Q: The target is an acyl carrier protein from Acidobacteriota: MSESVSPEVLTRVLRTLAETQKLPFEQVTPEATFEQLNIDSLDGINILFALENEFDINIPDESARLVRNVRQLAEGVQKLINEKPAPAA

The starting binder is an antibody Fv: VH: EVQLVESGGGVVQPGGSLRLSCAASGFTISNSFMHWVRQAPGKGLEWVSVIDANGGLTYYADSVKGRFSISRDDSKNSLYLQMNSLRTEDTALYYCAKGSYYEVFGFSSPPYGMDVWGQGTTVTVSS VL: QSVLTQPPSASGTPGQRVTISCSGSSSNIGANDVNWYQQLPGTAPKLLIYSNTNRPSGVPDRFSGSKSGTSASLAISGLQSEDEADYYCAARLIGGRWVFGGGTKLTVL

Predicted complex (target, then binder):
Amino acid sequence: MSESVSPEVLTRVLRTLAETQKLPFEQVTPEATFEQLNIDSLDGINILFALENEFDINIPDESARLVRNVRQLAEGVQKLINEKPAPAA
Amino acid sequence: EVQLVESGGGVVQPGGSLRLSCAASGFTISNSFMHWVRQAPGKGLEWVSVIDANGGLTYYADSVKGRFSISRDDSKNSLYLQMNSLRTEDTALYYCAKGSYYEVFGFSSPPYGMDVWGQGTTVTVSS
Amino acid sequence: QSVLTQPPSASGTPGQRVTISCSGSSSNIGANDVNWYQQLPGTAPKLLIYSNTNRPSGVPDRFSGSKSGTSASLAISGLQSEDEADYYCAARLIGGRWVFGGGTKLTVL
């Protein structure tokens, strides 16, 4: 079973990406590829950091290398949110 | 060939300010994350700050956050560190360095990022 | 206190194999790649290993890196007197910050 992405998480991922890349929000769709958005490897590093800060998650380097489009990115973020340990006492 | 040269170090009193510069030659910094790293006398390396390739994002160690400001001027191929409210604990040799890149989102990276270091500039904070 | 823990010293004789450990947590080494830096006495640091295991051009193959779980290790085989230096591990933290280990002084006896 793949992780279902909540509409809230999806919207926050789309907005974070649009803000980081200075793209119109309407241009950033879940099906867009990073190539279609003219996102290069340096831009990708910035997006990675922005998402980690937005969601307070650690996106593993190995996982980030495999993501190809915005939907996959949002799915990865949702999975990492679901895997966070409960706060200590 | 590929070189980073720091300057602007000196002796200042606690509470003072100092601005470090780092000039690159043999490559352009416009394609690189750039770092400052410091080393107190007889101590280990401490990461201080990074600025992304276009200057939009900056990150700082907790020990300097709010007091130090990293910046870049790609037209001068130079990196800067503005240091305010200096403390004796800031005494160190300050290096600039070119950041290594990670491959993300399936993009092939060209050859691994070169981690080029300067020789450092000394900052001494004492009364 | 360092987020990444290294032994403060290590030693060996020429020809031996020495390992230097680096212990972290799930929020650094457990998630992110590890680099190693060599600092010869009186010089700037030099990138020795990147992305856990890779050597930059000019680094001899007797240097090797590995990572398992939340720990990383640098191995130096065929130890030589010029390997006497300080060695630092480093990893990325969440949100673009970085951390070095406390460093290991390697003495070649």

Where do they meet?

A: The heavy chain covers a largely hydrophobic patch around target Leu42, Ile45 and Phe49, while the light chain meets Glu52, Asn58, Asp61 and Arg65. All structures and binding effects here are computed, not measured. Numbering runs sequentially along each chain, and residues not marked heavy or light are the target's.

Q: Heavy Val104 rests on Ser41, Gly44 and Ile45, light Asn32 on Asp61, and light Gly95's backbone bonds to Glu52. Does heavy p.Val104Thr + light p.Asn32His + light p.Gly95Leu give better affinity?

A: Yes, better predicted affinity, so this becomes the working design. The pose shifts: threonine's backbone bonds to Ser41, histidine hydrogen-bonds to Asn58 and Asp61, and leucine lies against Glu52 and Asn53. Any of these could contribute.

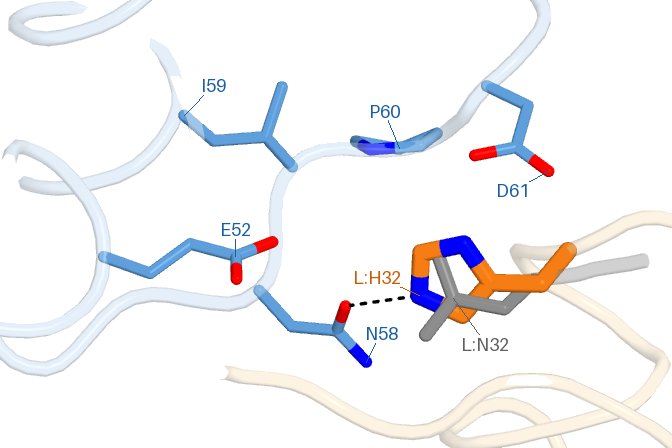
Light p.Asn32His near target Asn58 and Asp61, with the old side chain gray, the new one orange and target residues blue. The close-ups each come from a single predicted structure, whose polar contacts are dashed; the discussion ignores those that don't recur across predictions.

Q: Heavy Phe105 now touches Glu35, and light Ala31 shares a backbone bond with Asp61. Any penalty from heavy p.Phe105Leu + light p.Ala31Arg?

A: None; it's a predicted bonus, and both carry forward. Leucine only grazes Arg65, but arginine reaches Pro60 and bonds to Asn58's backbone, which may explain the gain.

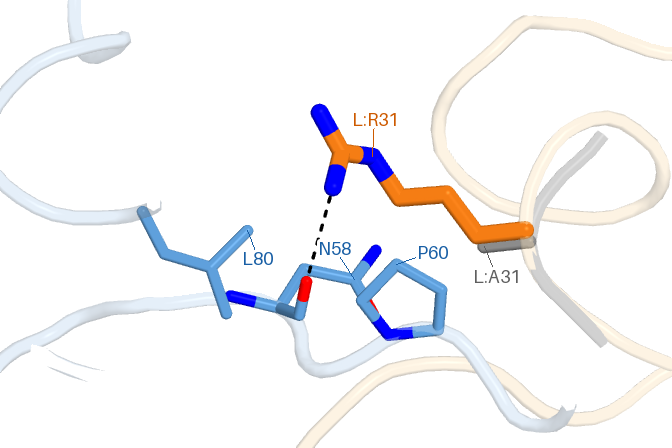
Light p.Ala31Arg with target Asn58 and Pro60.

Q: Heavy Asn31 and Ala53 skim Leu42; light Arg92 forms salt bridges with Glu52 and Asp61. Does heavy p.Asn31Ser + heavy p.Ala53Leu + light p.Arg92Asn cost anything?

A: Yes, much predicted binding is lost. Leucine settles on Leu42, but asparagine finds no lasting partner. Leaving those acids unpaired is the likeliest cause.

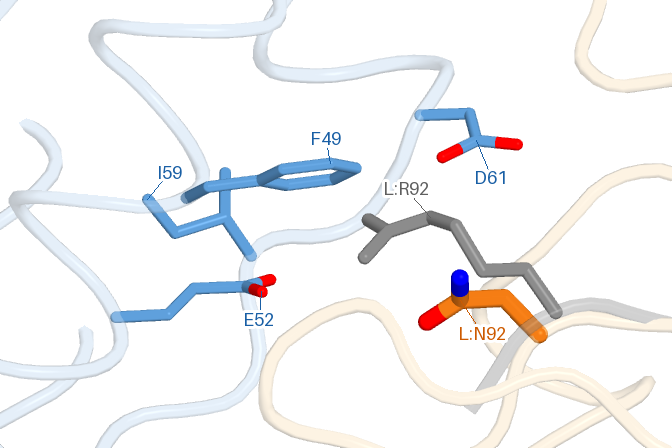
Light p.Arg92Asn with target Glu52 and Asp61.

Q: Heavy Phe107 sits among Phe34, Ile47, Leu48, Val67 and Leu73, light Arg92 pairs with the acids, and light Gly96 brushes Phe49. Would I regret ordering heavy p.Phe107Val + light p.Arg92Met + light p.Gly96Trp?

A: Probably; predicted binding gets far worse. No reliable pose emerges, so lost charge, reduced packing and added bulk are all only suspects.

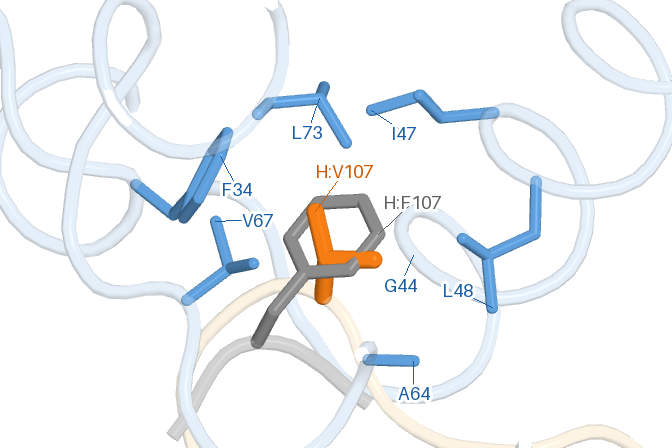
Heavy p.Phe107Val with target Phe34, Ile47, Leu48 and Val67.

Q: Heavy Tyr101 covers Leu42 and Ile45. How does heavy p.Tyr101His + light p.Arg92Lys + light p.Gly96Ser, again replacing the acids' partner and the glycine beside Phe49, alter recognition?

A: Predicted recognition worsens sharply. Serine meets Phe49, but histidine loses Ile45 and lysine hardly reaches the acids. Positive charge alone may not replace arginine's broad, hydrogen-bonding tip.

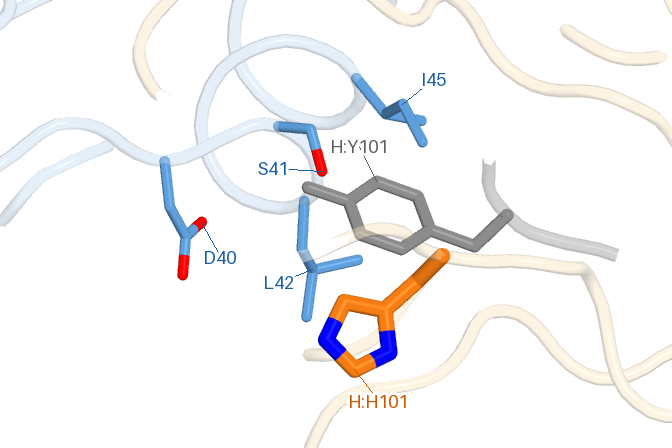
Heavy p.Tyr101His with target Leu42 and Ile45.

Q: Heavy Tyr59 leans on Phe49, and light His32 bonds to Asn58 and Asp61. Does heavy p.Tyr59Asn + light p.His32Ser beat the working design's affinity?

A: No, predicted affinity is much poorer. Asparagine loses contact and serine scarcely meets either partner; both are probably too short.

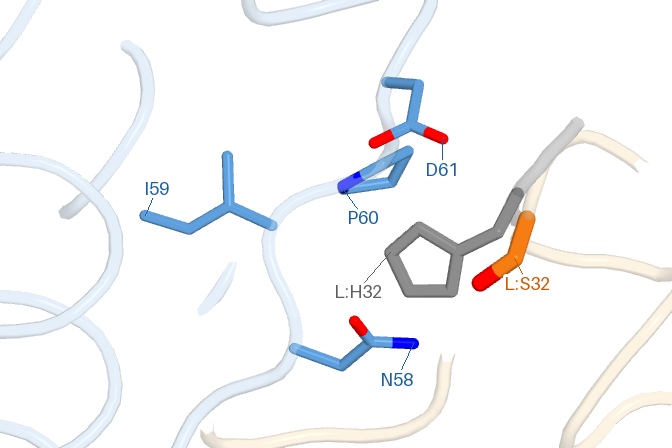
Light p.His32Ser with target Asn58 and Asp61.

Q: Heavy Asn31 skims Leu42, heavy Phe33 spans Leu42, Ile45 and Phe49, and heavy Phe107 occupies the pocket by Phe34. Any penalty from heavy p.Asn31Met + heavy p.Phe33Ser + heavy p.Phe107Trp?

A: Yes, a predicted penalty. Methionine adds little and serine leaves the patch, plausibly the main loss. Tryptophan bonds to Ala64's backbone but gives up Val67 and Leu73.

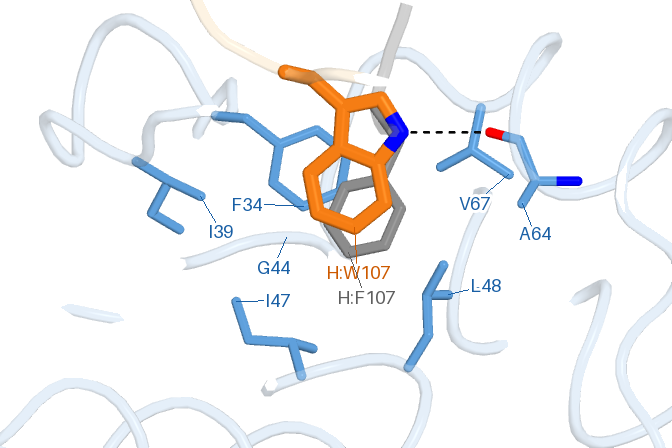
Heavy p.Phe107Trp with target Phe34, Ala64 and Val67.

Q: Heavy Phe33 and Tyr101 share Leu42 and Ile45; light Arg31 holds Asn58 and Pro60. Does heavy p.Phe33His + heavy p.Tyr101Gln + light p.Arg31Ser cost anything?

A: Yes, predicted binding is lost. Neither heavy replacement reaches Ile45, and serine lets go of Asn58. Polar side chains seem a poor match for that greasy patch.

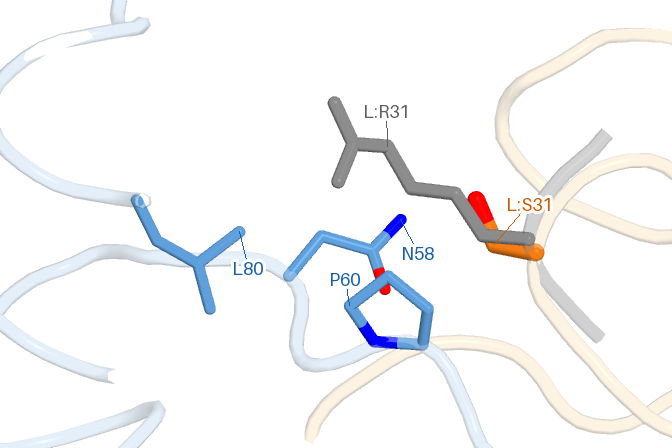
Light p.Arg31Ser with target Asn58 and Pro60.

Q: Light Gly96 only brushes Phe49. Would I regret light p.Gly96Gln alone?

A: Probably; predicted binding gets worse. Glutamine presses on Phe49, while heavy Asp52 and Leu57 lose Asn46, as they also do in the serine mutant. A side chain here may nudge the interface out of place.

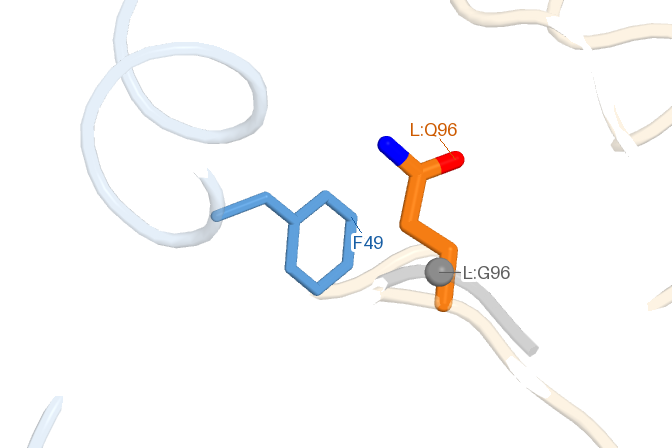
Light p.Gly96Gln with target Phe49.

Q: Light Asp33 pairs with Arg65 but lies near the like-charged Asp61; heavy Asn31 and Phe33 face Leu42. How does heavy p.Asn31Trp + heavy p.Phe33Met + light p.Asp33Pro alter recognition?

A: Predicted recognition worsens greatly, leaving no trustworthy pose. Proline cannot donate a backbone hydrogen bond, which could matter beside Asp61, but the cause is unresolved.

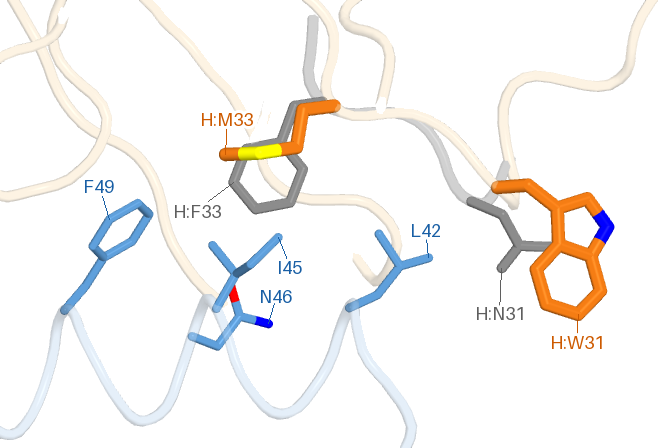
Heavy p.Phe33Met + heavy p.Asn31Trp with target Leu42, Ile45 and Phe49.

Q: Heavy Tyr101 covers Leu42 and Ile45, heavy Ser108 grazes Leu48, Arg65 and neighbours, and heavy Pro110 rests on Asp61. Does heavy p.Tyr101Ser + heavy p.Ser108Asn + heavy p.Pro110Asn improve affinity?

A: No, predicted affinity is poorer. Heavy positions 101 and 110 disengage, and 108 merely skims Arg65. Lost packing or a floppier loop could be responsible.

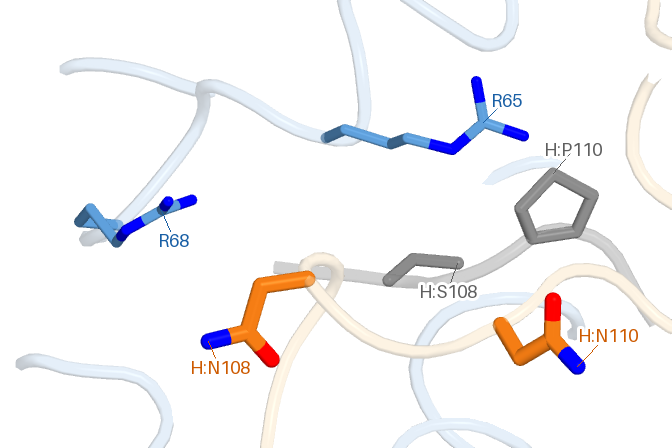
Heavy p.Ser108Asn + heavy p.Pro110Asn near target Arg65 and Arg68, with the old binder laid onto the new pose.

Q: Heavy Leu57 touches Asn46, and light Arg92 bridges Glu52 and Asp61. Any penalty from heavy p.Leu57Lys + light p.Arg92Gln?

A: Yes, a large predicted penalty, with no dependable pose. Neutral glutamine cannot form salt bridges, though the lysine may share the blame.

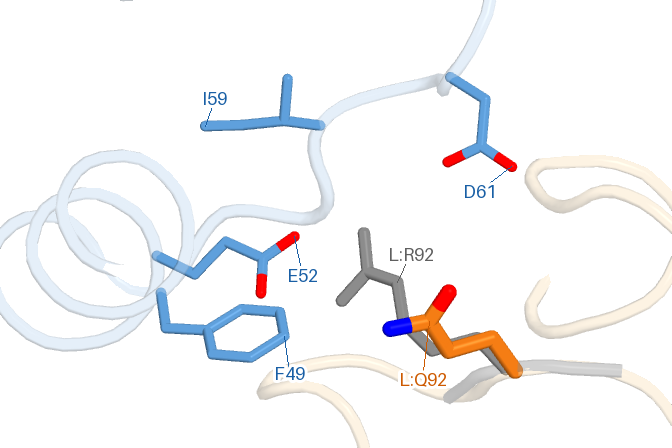
Light p.Arg92Gln near target Glu52 and Asp61, with the mutant laid onto the earlier design's pose.

Q: Light Ile94 contacts Glu52 and Asn58; light Leu95 contacts Glu52 and Asn53. Does light p.Ile94Leu + light p.Leu95Gly cost anything?

A: Yes, predicted binding falls. The new leucine spreads to Asn53, Asp56 and Ile57, while glycine keeps only the backbone bond to Glu52. Packing from light Leu95 may matter more than that wider reach.

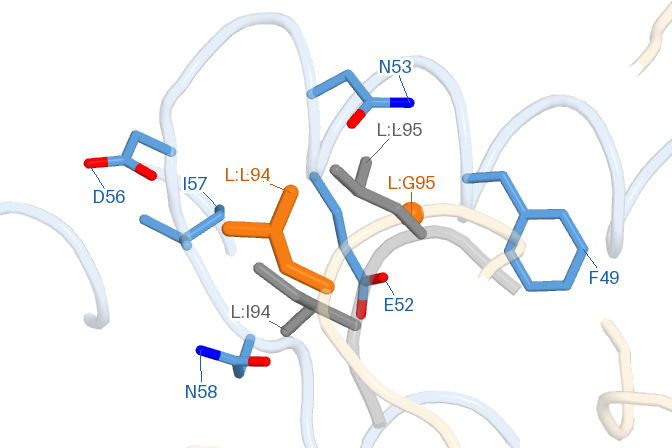
Light p.Ile94Leu + light p.Leu95Gly with target Glu52, Asn53, Asp56 and Ile57.

Q: Heavy Gly99 and Met114 have no steady target contact, light Asp33 sits by Asp61 and Arg65, and light Ile94 by Glu52 and Asn58. Would I regret heavy p.Gly99Leu + heavy p.Met114Glu + light p.Asp33Tyr + light p.Ile94Thr?

A: No, predicted binding improves, making this the working design. Tyrosine lies against Asp61 and Glu62, plausibly relieving charge repulsion, and threonine keeps isoleucine's partners. The heavy mutations stay off the target, so contacts don't explain their role. The pose shifts, and heavy Asp52 and Leu57 release Asn46, suggesting that grip is dispensable.

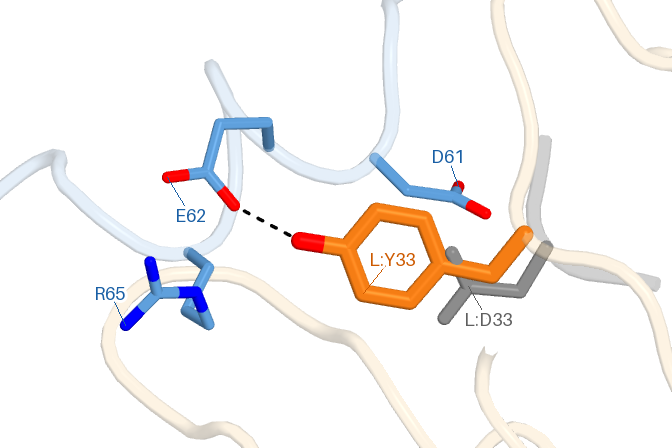
Light p.Asp33Tyr with target Asp61, Glu62 and Arg65.

Q: Heavy Phe33 now covers Ile45, Asn46 and Phe49, heavy Phe107 meets Asp40 and Ser41, and light Arg92 retains its salt bridges. How does heavy p.Phe33Val + heavy p.Phe107Leu + light p.Arg92Tyr alter recognition?

A: Predicted recognition worsens. Leucine keeps its neighbours and adds Ile39, but valine hardly reaches the patch and tyrosine only hydrogen-bonds to Glu52. Lost ring packing and charge pairing probably both hurt.

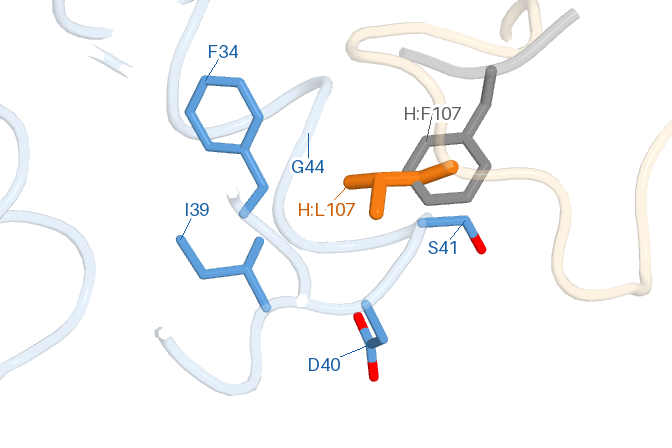
Heavy p.Phe107Leu with target Ile39, Asp40 and Ser41.

Q: Heavy Glu103 lies against Asp61. Does heavy p.Glu103Phe give better affinity?

A: Yes, better predicted affinity, and it is kept. Phenylalanine still meets Asp61 and adds Ile45 and Leu48. It likely helps by taking an acid away from an acid while covering hydrophobic surface.

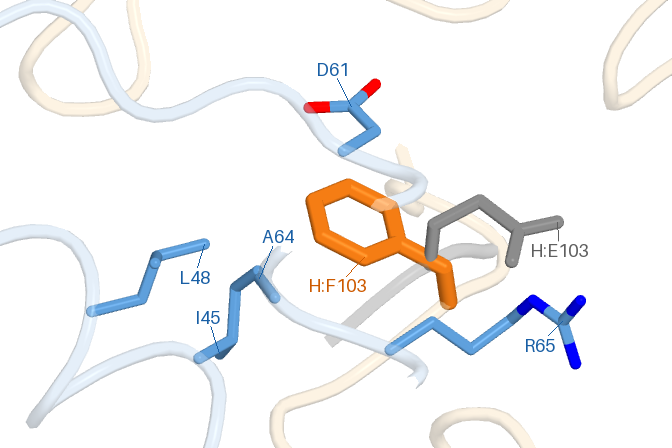
Heavy p.Glu103Phe with target Ile45, Leu48 and Asp61.

Q: Which design is best overall?

A: That last mutant, predicted to bind far better than the start, with a confidently modelled interface: VH: EVQLVESGGGVVQPGGSLRLSCAASGFTISNSFMHWVRQAPGKGLEWVSVIDANGGLTYYADSVKGRFSISRDDSKNSLYLQMNSLRTEDTALYYCAKLSYYFTLGFSSPPYGEDVWGQGTTVTVSS VL: QSVLTQPPSASGTPGQRVTISCSGSSSNIGRHYVNWYQQLPGTAPKLLIYSNTNRPSGVPDRFSGSKSGTSASLAISGLQSEDEADYYCAARLTLGRWVFGGGTKLTVL

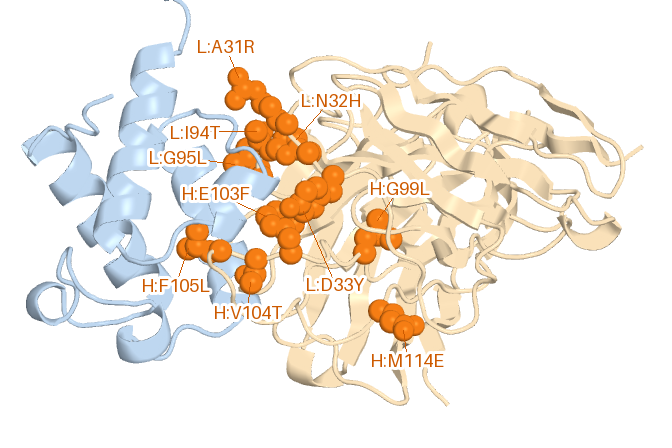
The whole final complex, target pale blue and binder pale orange, with side chains that differ from the start as orange spheres.

Q: What does this target want from a binder?

A: The predictions favor aromatic rings at heavy 33, 101 and 103 over Ile45, Leu48 and Phe49, with heavy Leu105 now in the pocket by Phe34 and heavy Thr104 bonding to the target's backbone. Around Glu52, Asn58 and Asp61, they favor light Arg92 for salt bridges, light Arg31, His32 and Tyr33 for hydrogen bonds, and light Leu95 for packing.

They disfavor acids beside Asp61, small or polar replacements for heavy Phe33 and Tyr101, and a side chain at light 96. Every mutant replacing light Arg92 fares worse, though always alongside other mutations. Only the benefit of heavy p.Glu103Phe and the cost of light p.Gly96Gln are seen in isolation.